Researcher: The target is the CRISPR-associated endoribonuclease Cas2: MNLIEPINKVFYIAVYDITNPKKLPKVLKTFRKYMNWVQNSAFEGYLTAKQYQSLKEKLSAIINKEKDSIIFYYAEEQKHIGKKIIGTEKNEITQFF

The starting binder is a nanobody: QVQLVESGGGLVQAGGSLRLSCAVSGRTFIYPSMGWFRQAPGKEREFVAGIDMIGGTTYVADSAKGRFTISRDNAKNSVYLQMDSLKPEDTALYYCAASRIIVIRGSLREEEIDYWGQGTQVTVSS

Computed backbone of the complex, before any changes:
Amino acid sequence: MNLIEPINKVFYIAVYDITNPKKLPKVLKTFRKYMNWVQNSAFEGYLTAKQYQSLKEKLSAIINKEKDSIIFYYAEEQKHIGKKIIGTEKNEITQFF
Amino acid sequence: QVQLVESGGGLVQAGGSLRLSCAVSGRTFIYPSMGWFRQAPGKEREFVAGIDMIGGTTYVADSAKGRFTISRDNAKNSVYLQMDSLKPEDTALYYCAASRIIVIRGSLREEEIDYWGQGTQVTVSS
């Protein structure tokens, strides 16, 4: 068994706009299984292709594709995306470090 | 520099088939969204088919459902459009398109496209 496997992970930023507020808790619970919460309507994190596809399928089953929006931005590495914060950083995980 | 190179267009009789190919040349970056648009003379460019290059999910416009199939070959960084049961109204300039975003809606809008091919002509005769 190979303990060092090539893991092809890609960095994603997901943003969403869900019109039915009753669906929002399930959307958030689904995102939290795969990605890190950044702020309202935004998650980020590294995903393998399998994780990405699983997340996309689960979200597709929850949302109304005619009225709702979920967009994934994609980069090979997080460092390839410039990030500047104005105001308070809401991500509690980064606040511990 | 990124270039999209289409091939496979041509003249075909109604009822016939064509297979379009689009290869990404230049950098090795994989675009997560790729697809095909078409523009007939005097009309606006319209979405035909798209594919999520990471997950493999495909989307086909209503006008092409059941007749066109989009597929991918990630090793060659390429997408293909199999066009069956062609009709004269399918005559158009077909453009390969690529985007750095993925939209769960499935179909892509022109403003969401980052790169366009030069187009390959498909002509369907009666």

How does it sit?

Modeller: Every structure and binding effect here is computed rather than measured. Numbering runs sequentially along each chain, not by an antibody scheme.

In CDR3, Ile102 and Ile104 form backbone hydrogen bonds with target strand residues Phe72 and Ile70, while Ile101 rests on target Ile71 and Tyr73. In CDR2, Asp52, Ile54 and Thr57 meet the target helix bearing Tyr52, Gln53 and Lys56. In CDR1, Phe29 and Pro32 touch target Glu76 and Tyr74, respectively. Each step is compared with the reference, the best design so far.

Researcher: What do G56S and I101R do?

Modeller: Together they are predicted to diminish binding. Binder Gly56 has no steady contact, whereas Ile101 lies against target Ile71 and Tyr73, a patch that may suit a charge poorly. The variant has no reliable pose, and neither replacement is isolated.

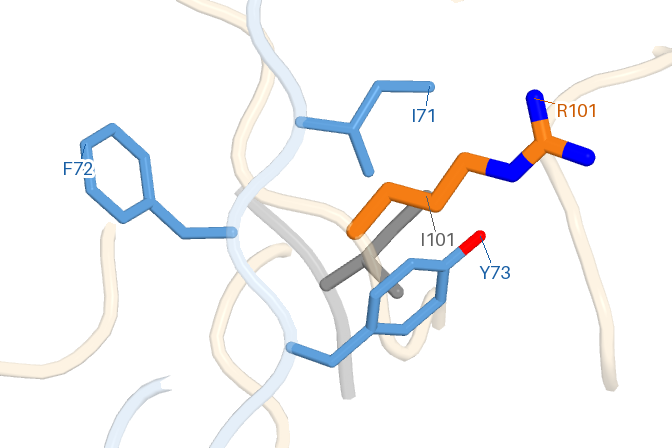
I101R beside target Ile71 and Tyr73, with the old side chain gray, the new one orange and target residues blue. Here and below, any dashes link polar atoms that lie close in one sampled model; the description keeps to bonds found in a majority of the models.

Researcher: And V103M?

Modeller: It is expected to hurt. Binder Val103 only grazes target Ile70 and Ile71, and the variant cannot be placed confidently, so the cause is unclear. The start remains the reference.

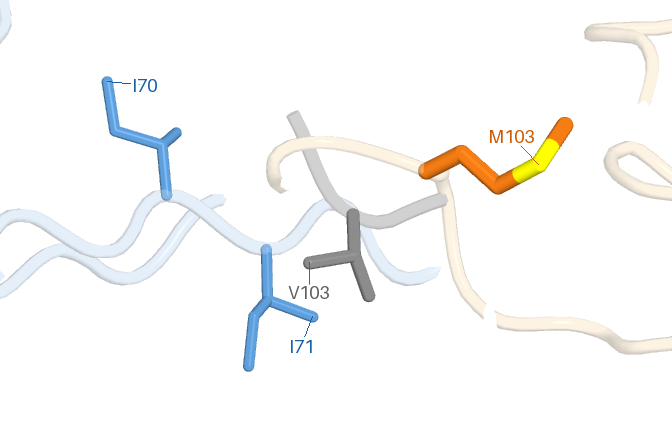
V103M laid onto the earlier pose, near target Ile70 and Ile71.

Researcher: What about Y31L with G55D?

Modeller: This pair is predicted to boost binding and is carried forward. Binder position 31 makes no steady contact either way. Where Gly55 only brushes target Tyr52 and Gln53, aspartate settles against both and forms a salt bridge with target Lys56. That charge pairing is a plausible cause, though Y31L may contribute.

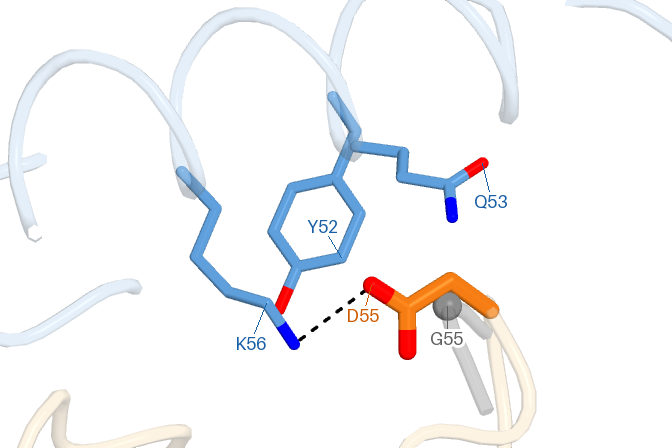
G55D with target Tyr52, Gln53 and Lys56.

Researcher: How does D52L fare?

Modeller: It is expected to hurt badly and is dropped. Binder Asp52 hydrogen-bonds to target Tyr52 and pairs with target Lys56. A leucine side chain can do neither, which may be why no dependable pose emerges.

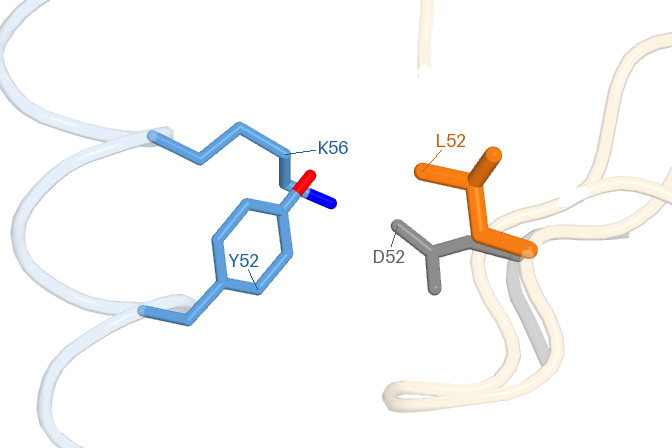
D52L with target Tyr52 and Lys56.

Researcher: What of I104L and G106S, in CDR3?

Modeller: They are expected to help, and both join the reference. Binder Leu104 keeps the backbone bond to target Ile70 and contact with target Lys56 and Phe72, but loses Leu59, Ser60 and Ile63. Binder position 106 has no steady partner before or after, so the contacts do not explain the gain.

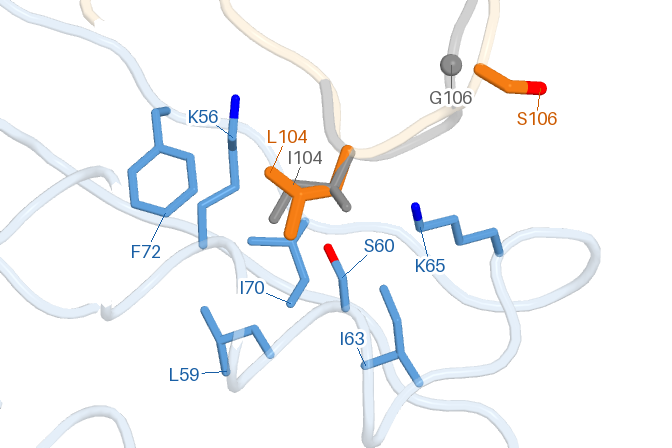
I104L and G106S with target Lys56, Lys65, Ile70 and Phe72.

Researcher: And D52L on this reference?

Modeller: Again it is predicted to diminish binding sharply. The aspartate's links to target Tyr52 and Lys56 are removed and the pose becomes uncertain, suggesting that this spot needs polar chemistry.

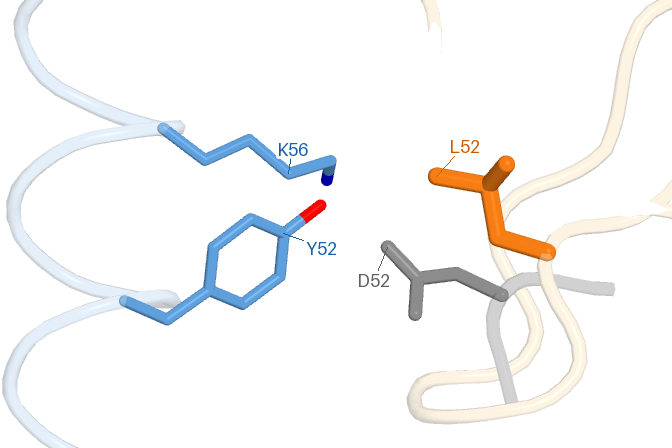
D52L beside target Tyr52 and Lys56.

Researcher: What happens with V103M plus L104F?

Modeller: The combination is expected to hurt, so neither stays. Binder Met103 touches target Ile71 as valine does, and Phe104 keeps leucine's partners while adding target Leu59. The larger side chains may fit less comfortably, but the contacts show no clear cause.

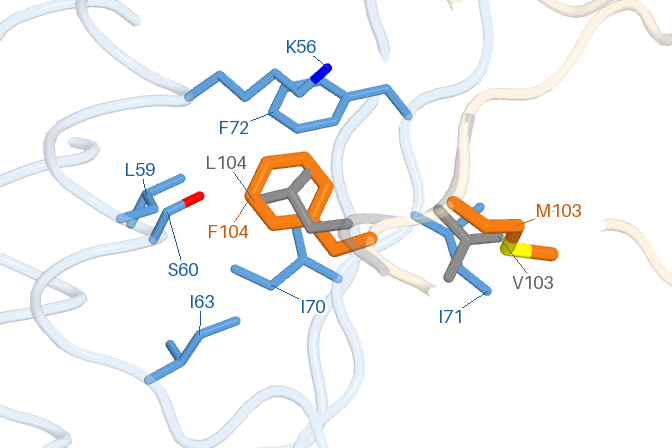
V103M and L104F with target Leu59, Ile70, Ile71 and Phe72.

Researcher: And I102L?

Modeller: This replacement is predicted to boost binding and is kept. Both isomers touch target Tyr52 and Phe72 and bond to the latter's backbone. Elsewhere, binder Arg105 gains a hydrogen bond to target Ser69 and binder Leu104 reaches target Lys65, though some other packing is lost. Moving the side chain's branch away from the backbone may let the loop settle differently.

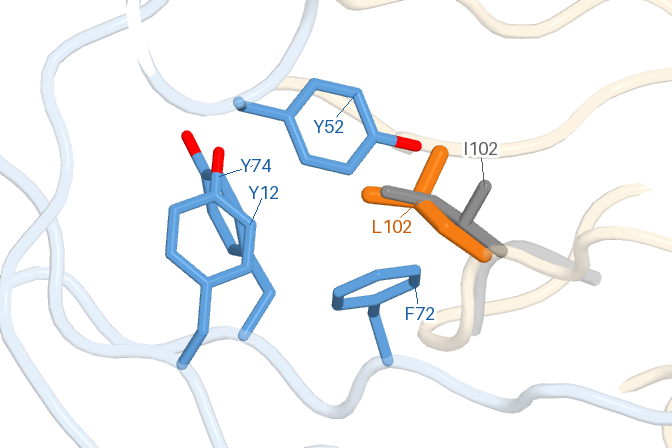
I102L among target Tyr12, Tyr52, Phe72 and Tyr74.

Researcher: What does M34P do in CDR1?

Modeller: It is expected to help and enters the reference. Neither residue contacts the target steadily, but binder Phe29 and Ile30 now reach target Val10, and binder Leu102 shifts its packing from target Phe72 to Tyr74. Proline restricts the backbone, so it may act by shaping the loop.

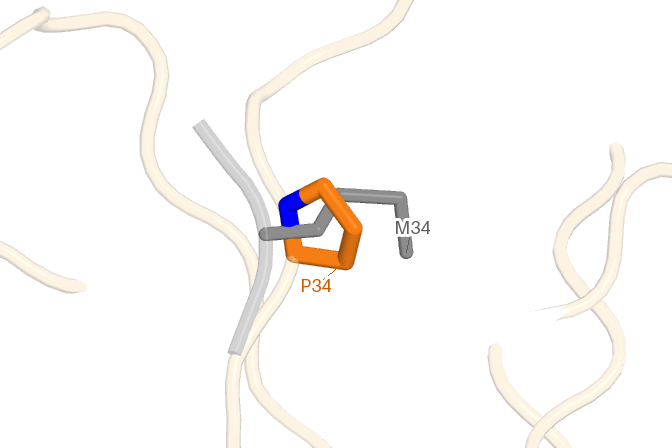
M34P, with no target residue close enough to draw.

Researcher: What if L102I restores the isoleucine?

Modeller: That is predicted to diminish binding greatly. The backbone bond to target Phe72 survives, but contact with target Tyr74 goes, and binder Leu104 and Ser106 lose their hold on target Lys65. Side-chain shape here seems to affect the loop further along.

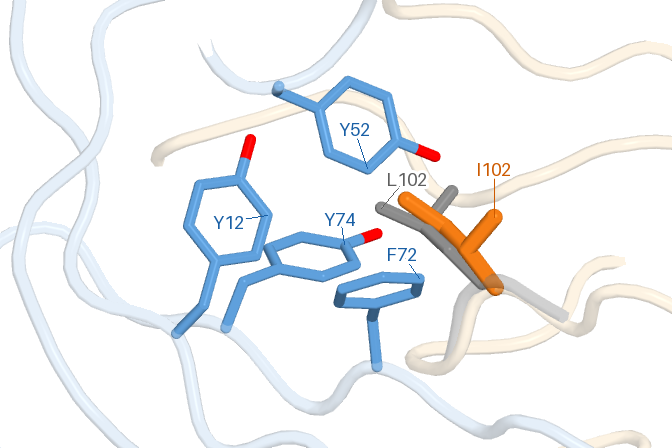
L102I with target Tyr52, Phe72 and Tyr74.

Researcher: And L102E?

Modeller: Glutamate is expected to hurt. It retains the backbone bond and touches target Tyr74, but loses target Tyr52. A carboxylate probably suits these aromatic surroundings less well than leucine, which stays.

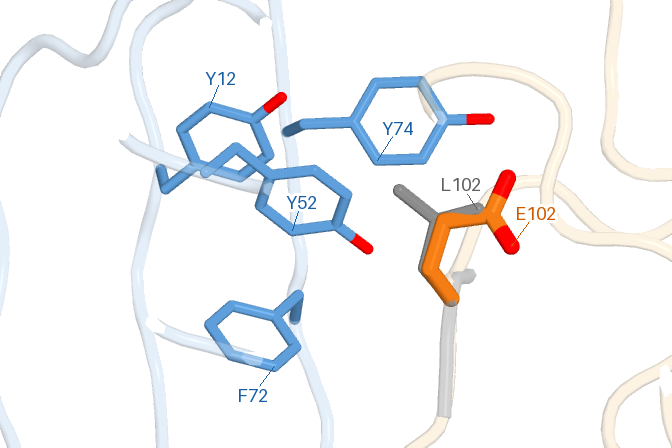
L102E with target Tyr52, Phe72 and Tyr74.

Researcher: How about L104F alone?

Modeller: It is predicted to diminish binding substantially. Binder Leu104 now nestles among target Lys56, Leu59, Ser60, Ile63, Lys65 and Ile70. Phenylalanine gains target Phe72 but gives up Ser60 and Lys65, suggesting that a rigid ring is the less suitable shape.

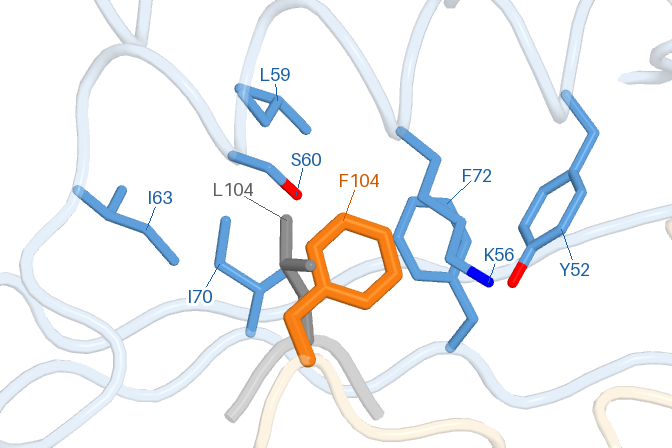
L104F among target Lys56, Leu59, Ser60, Ile63, Ile70 and Phe72.

Researcher: What about L102I with E112R?

Modeller: These are expected to hurt severely. Binder residue 102 trades packing against target Tyr74 for Phe72, residue 112 loses its faint touch on target Ile71, and the pose shifts. Since L102I alone is similarly costly, the charge reversal's share is unclear.

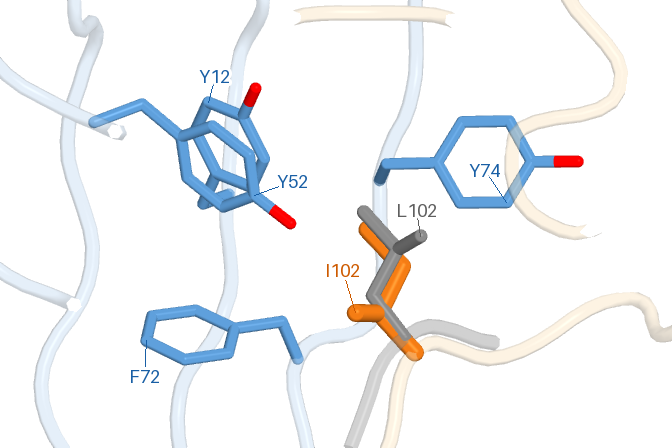
L102I near target Tyr12, Tyr52, Phe72 and Tyr74.

Researcher: And T57D with L102Y?

Modeller: This step is predicted to diminish binding. Binder Asp57 replaces threonine's hydrogen bond to target Lys56 with salt bridges to Lys56 and Lys65. Binder Tyr102 keeps leucine's contacts and adds target Tyr12. These apparent gains do not explain the loss, and the reference stands.

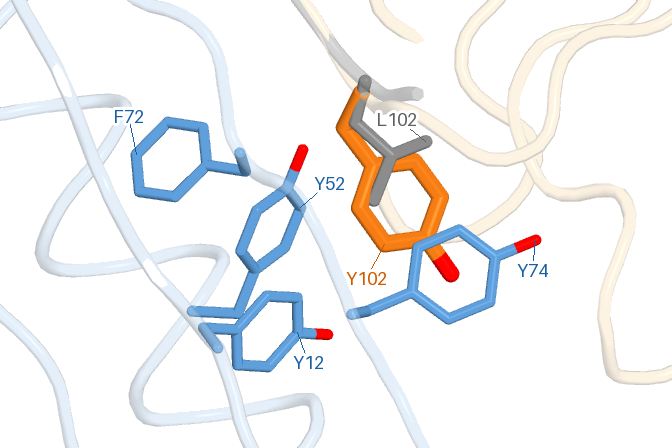
L102Y with target Tyr12, Tyr52 and Tyr74.

Researcher: What comes of F29D and I101Q?

Modeller: They are expected to hurt a great deal. Binder Phe29 lies against target Ile7, Val10 and Glu76, whereas aspartate merely skims target Met1 and Tyr74. Binder Gln101 preserves isoleucine's packing and adds a hydrogen bond to target Tyr73. Lost hydrophobic contact in CDR1 is a plausible cause, but the two effects cannot be separated.

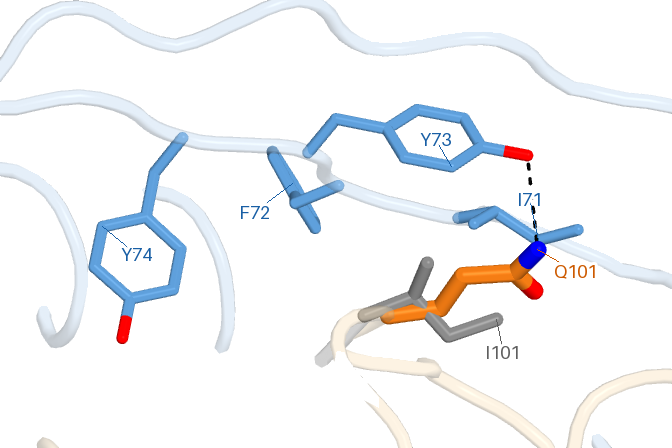
I101Q with target Ile71 and Tyr73.

Researcher: And L104F with S106K?

Modeller: The pair is predicted to diminish binding strongly. Phenylalanine again loses target Ser60 and Lys65. Binder Ser106 hydrogen-bonds to target Glu66 and, backbone to backbone, to target Lys65; lysine exchanges these for a salt bridge with Glu66. L104F alone could account for the decline.

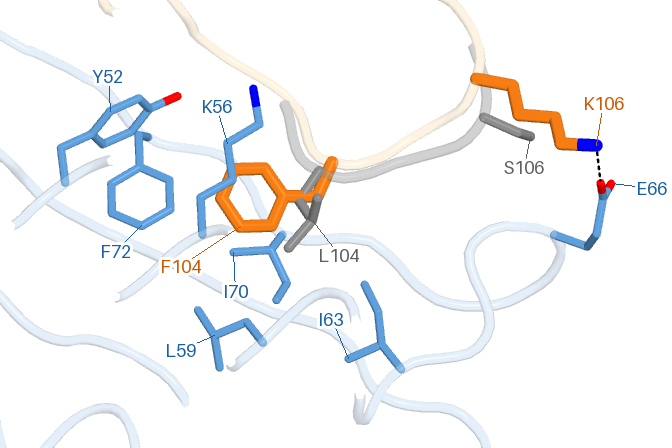
L104F and S106K with target Lys56, Glu66, Ile70 and Phe72.

Researcher: Which design comes out best?

Modeller: The one carrying Y31L, M34P, G55D, I102L, I104L and G106S: QVQLVESGGGLVQAGGSLRLSCAVSGRTFILPSPGWFRQAPGKEREFVAGIDMIDGTTYVADSAKGRFTISRDNAKNSVYLQMDSLKPEDTALYYCAASRILVLRSSLREEEIDYWGQGTQVTVSS

Its interface is confidently modelled, and it is predicted to bind far better than the start.

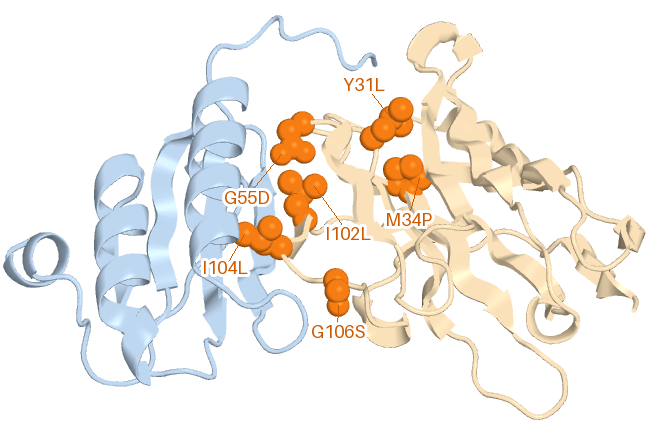
The final complex, with the target pale blue, the binder pale orange and side chains that differ from the start as orange spheres.

Researcher: What does this target want from a binder?

Modeller: The predictions favor a CDR3 whose backbone pairs with target Ile70 and Phe72, with leucine at binder positions 102 and 104. They favor aspartates at binder positions 52 and 55, facing target Tyr52 and Lys56. The best design also lays hydrophobic Phe29, Ile30 and Ile101 against the target's strands and hydrogen-bonds Ser106 to a target loop, with Pro34 probably helping indirectly. Evidence for binder positions 29, 55, 101 and 106 comes only from paired replacements.

They disfavor leucine at binder position 52, methionine at 103, phenylalanine at 104, and glutamate or especially isoleucine at 102. Extra contacts from bulkier or charged side chains do not by themselves improve predicted binding.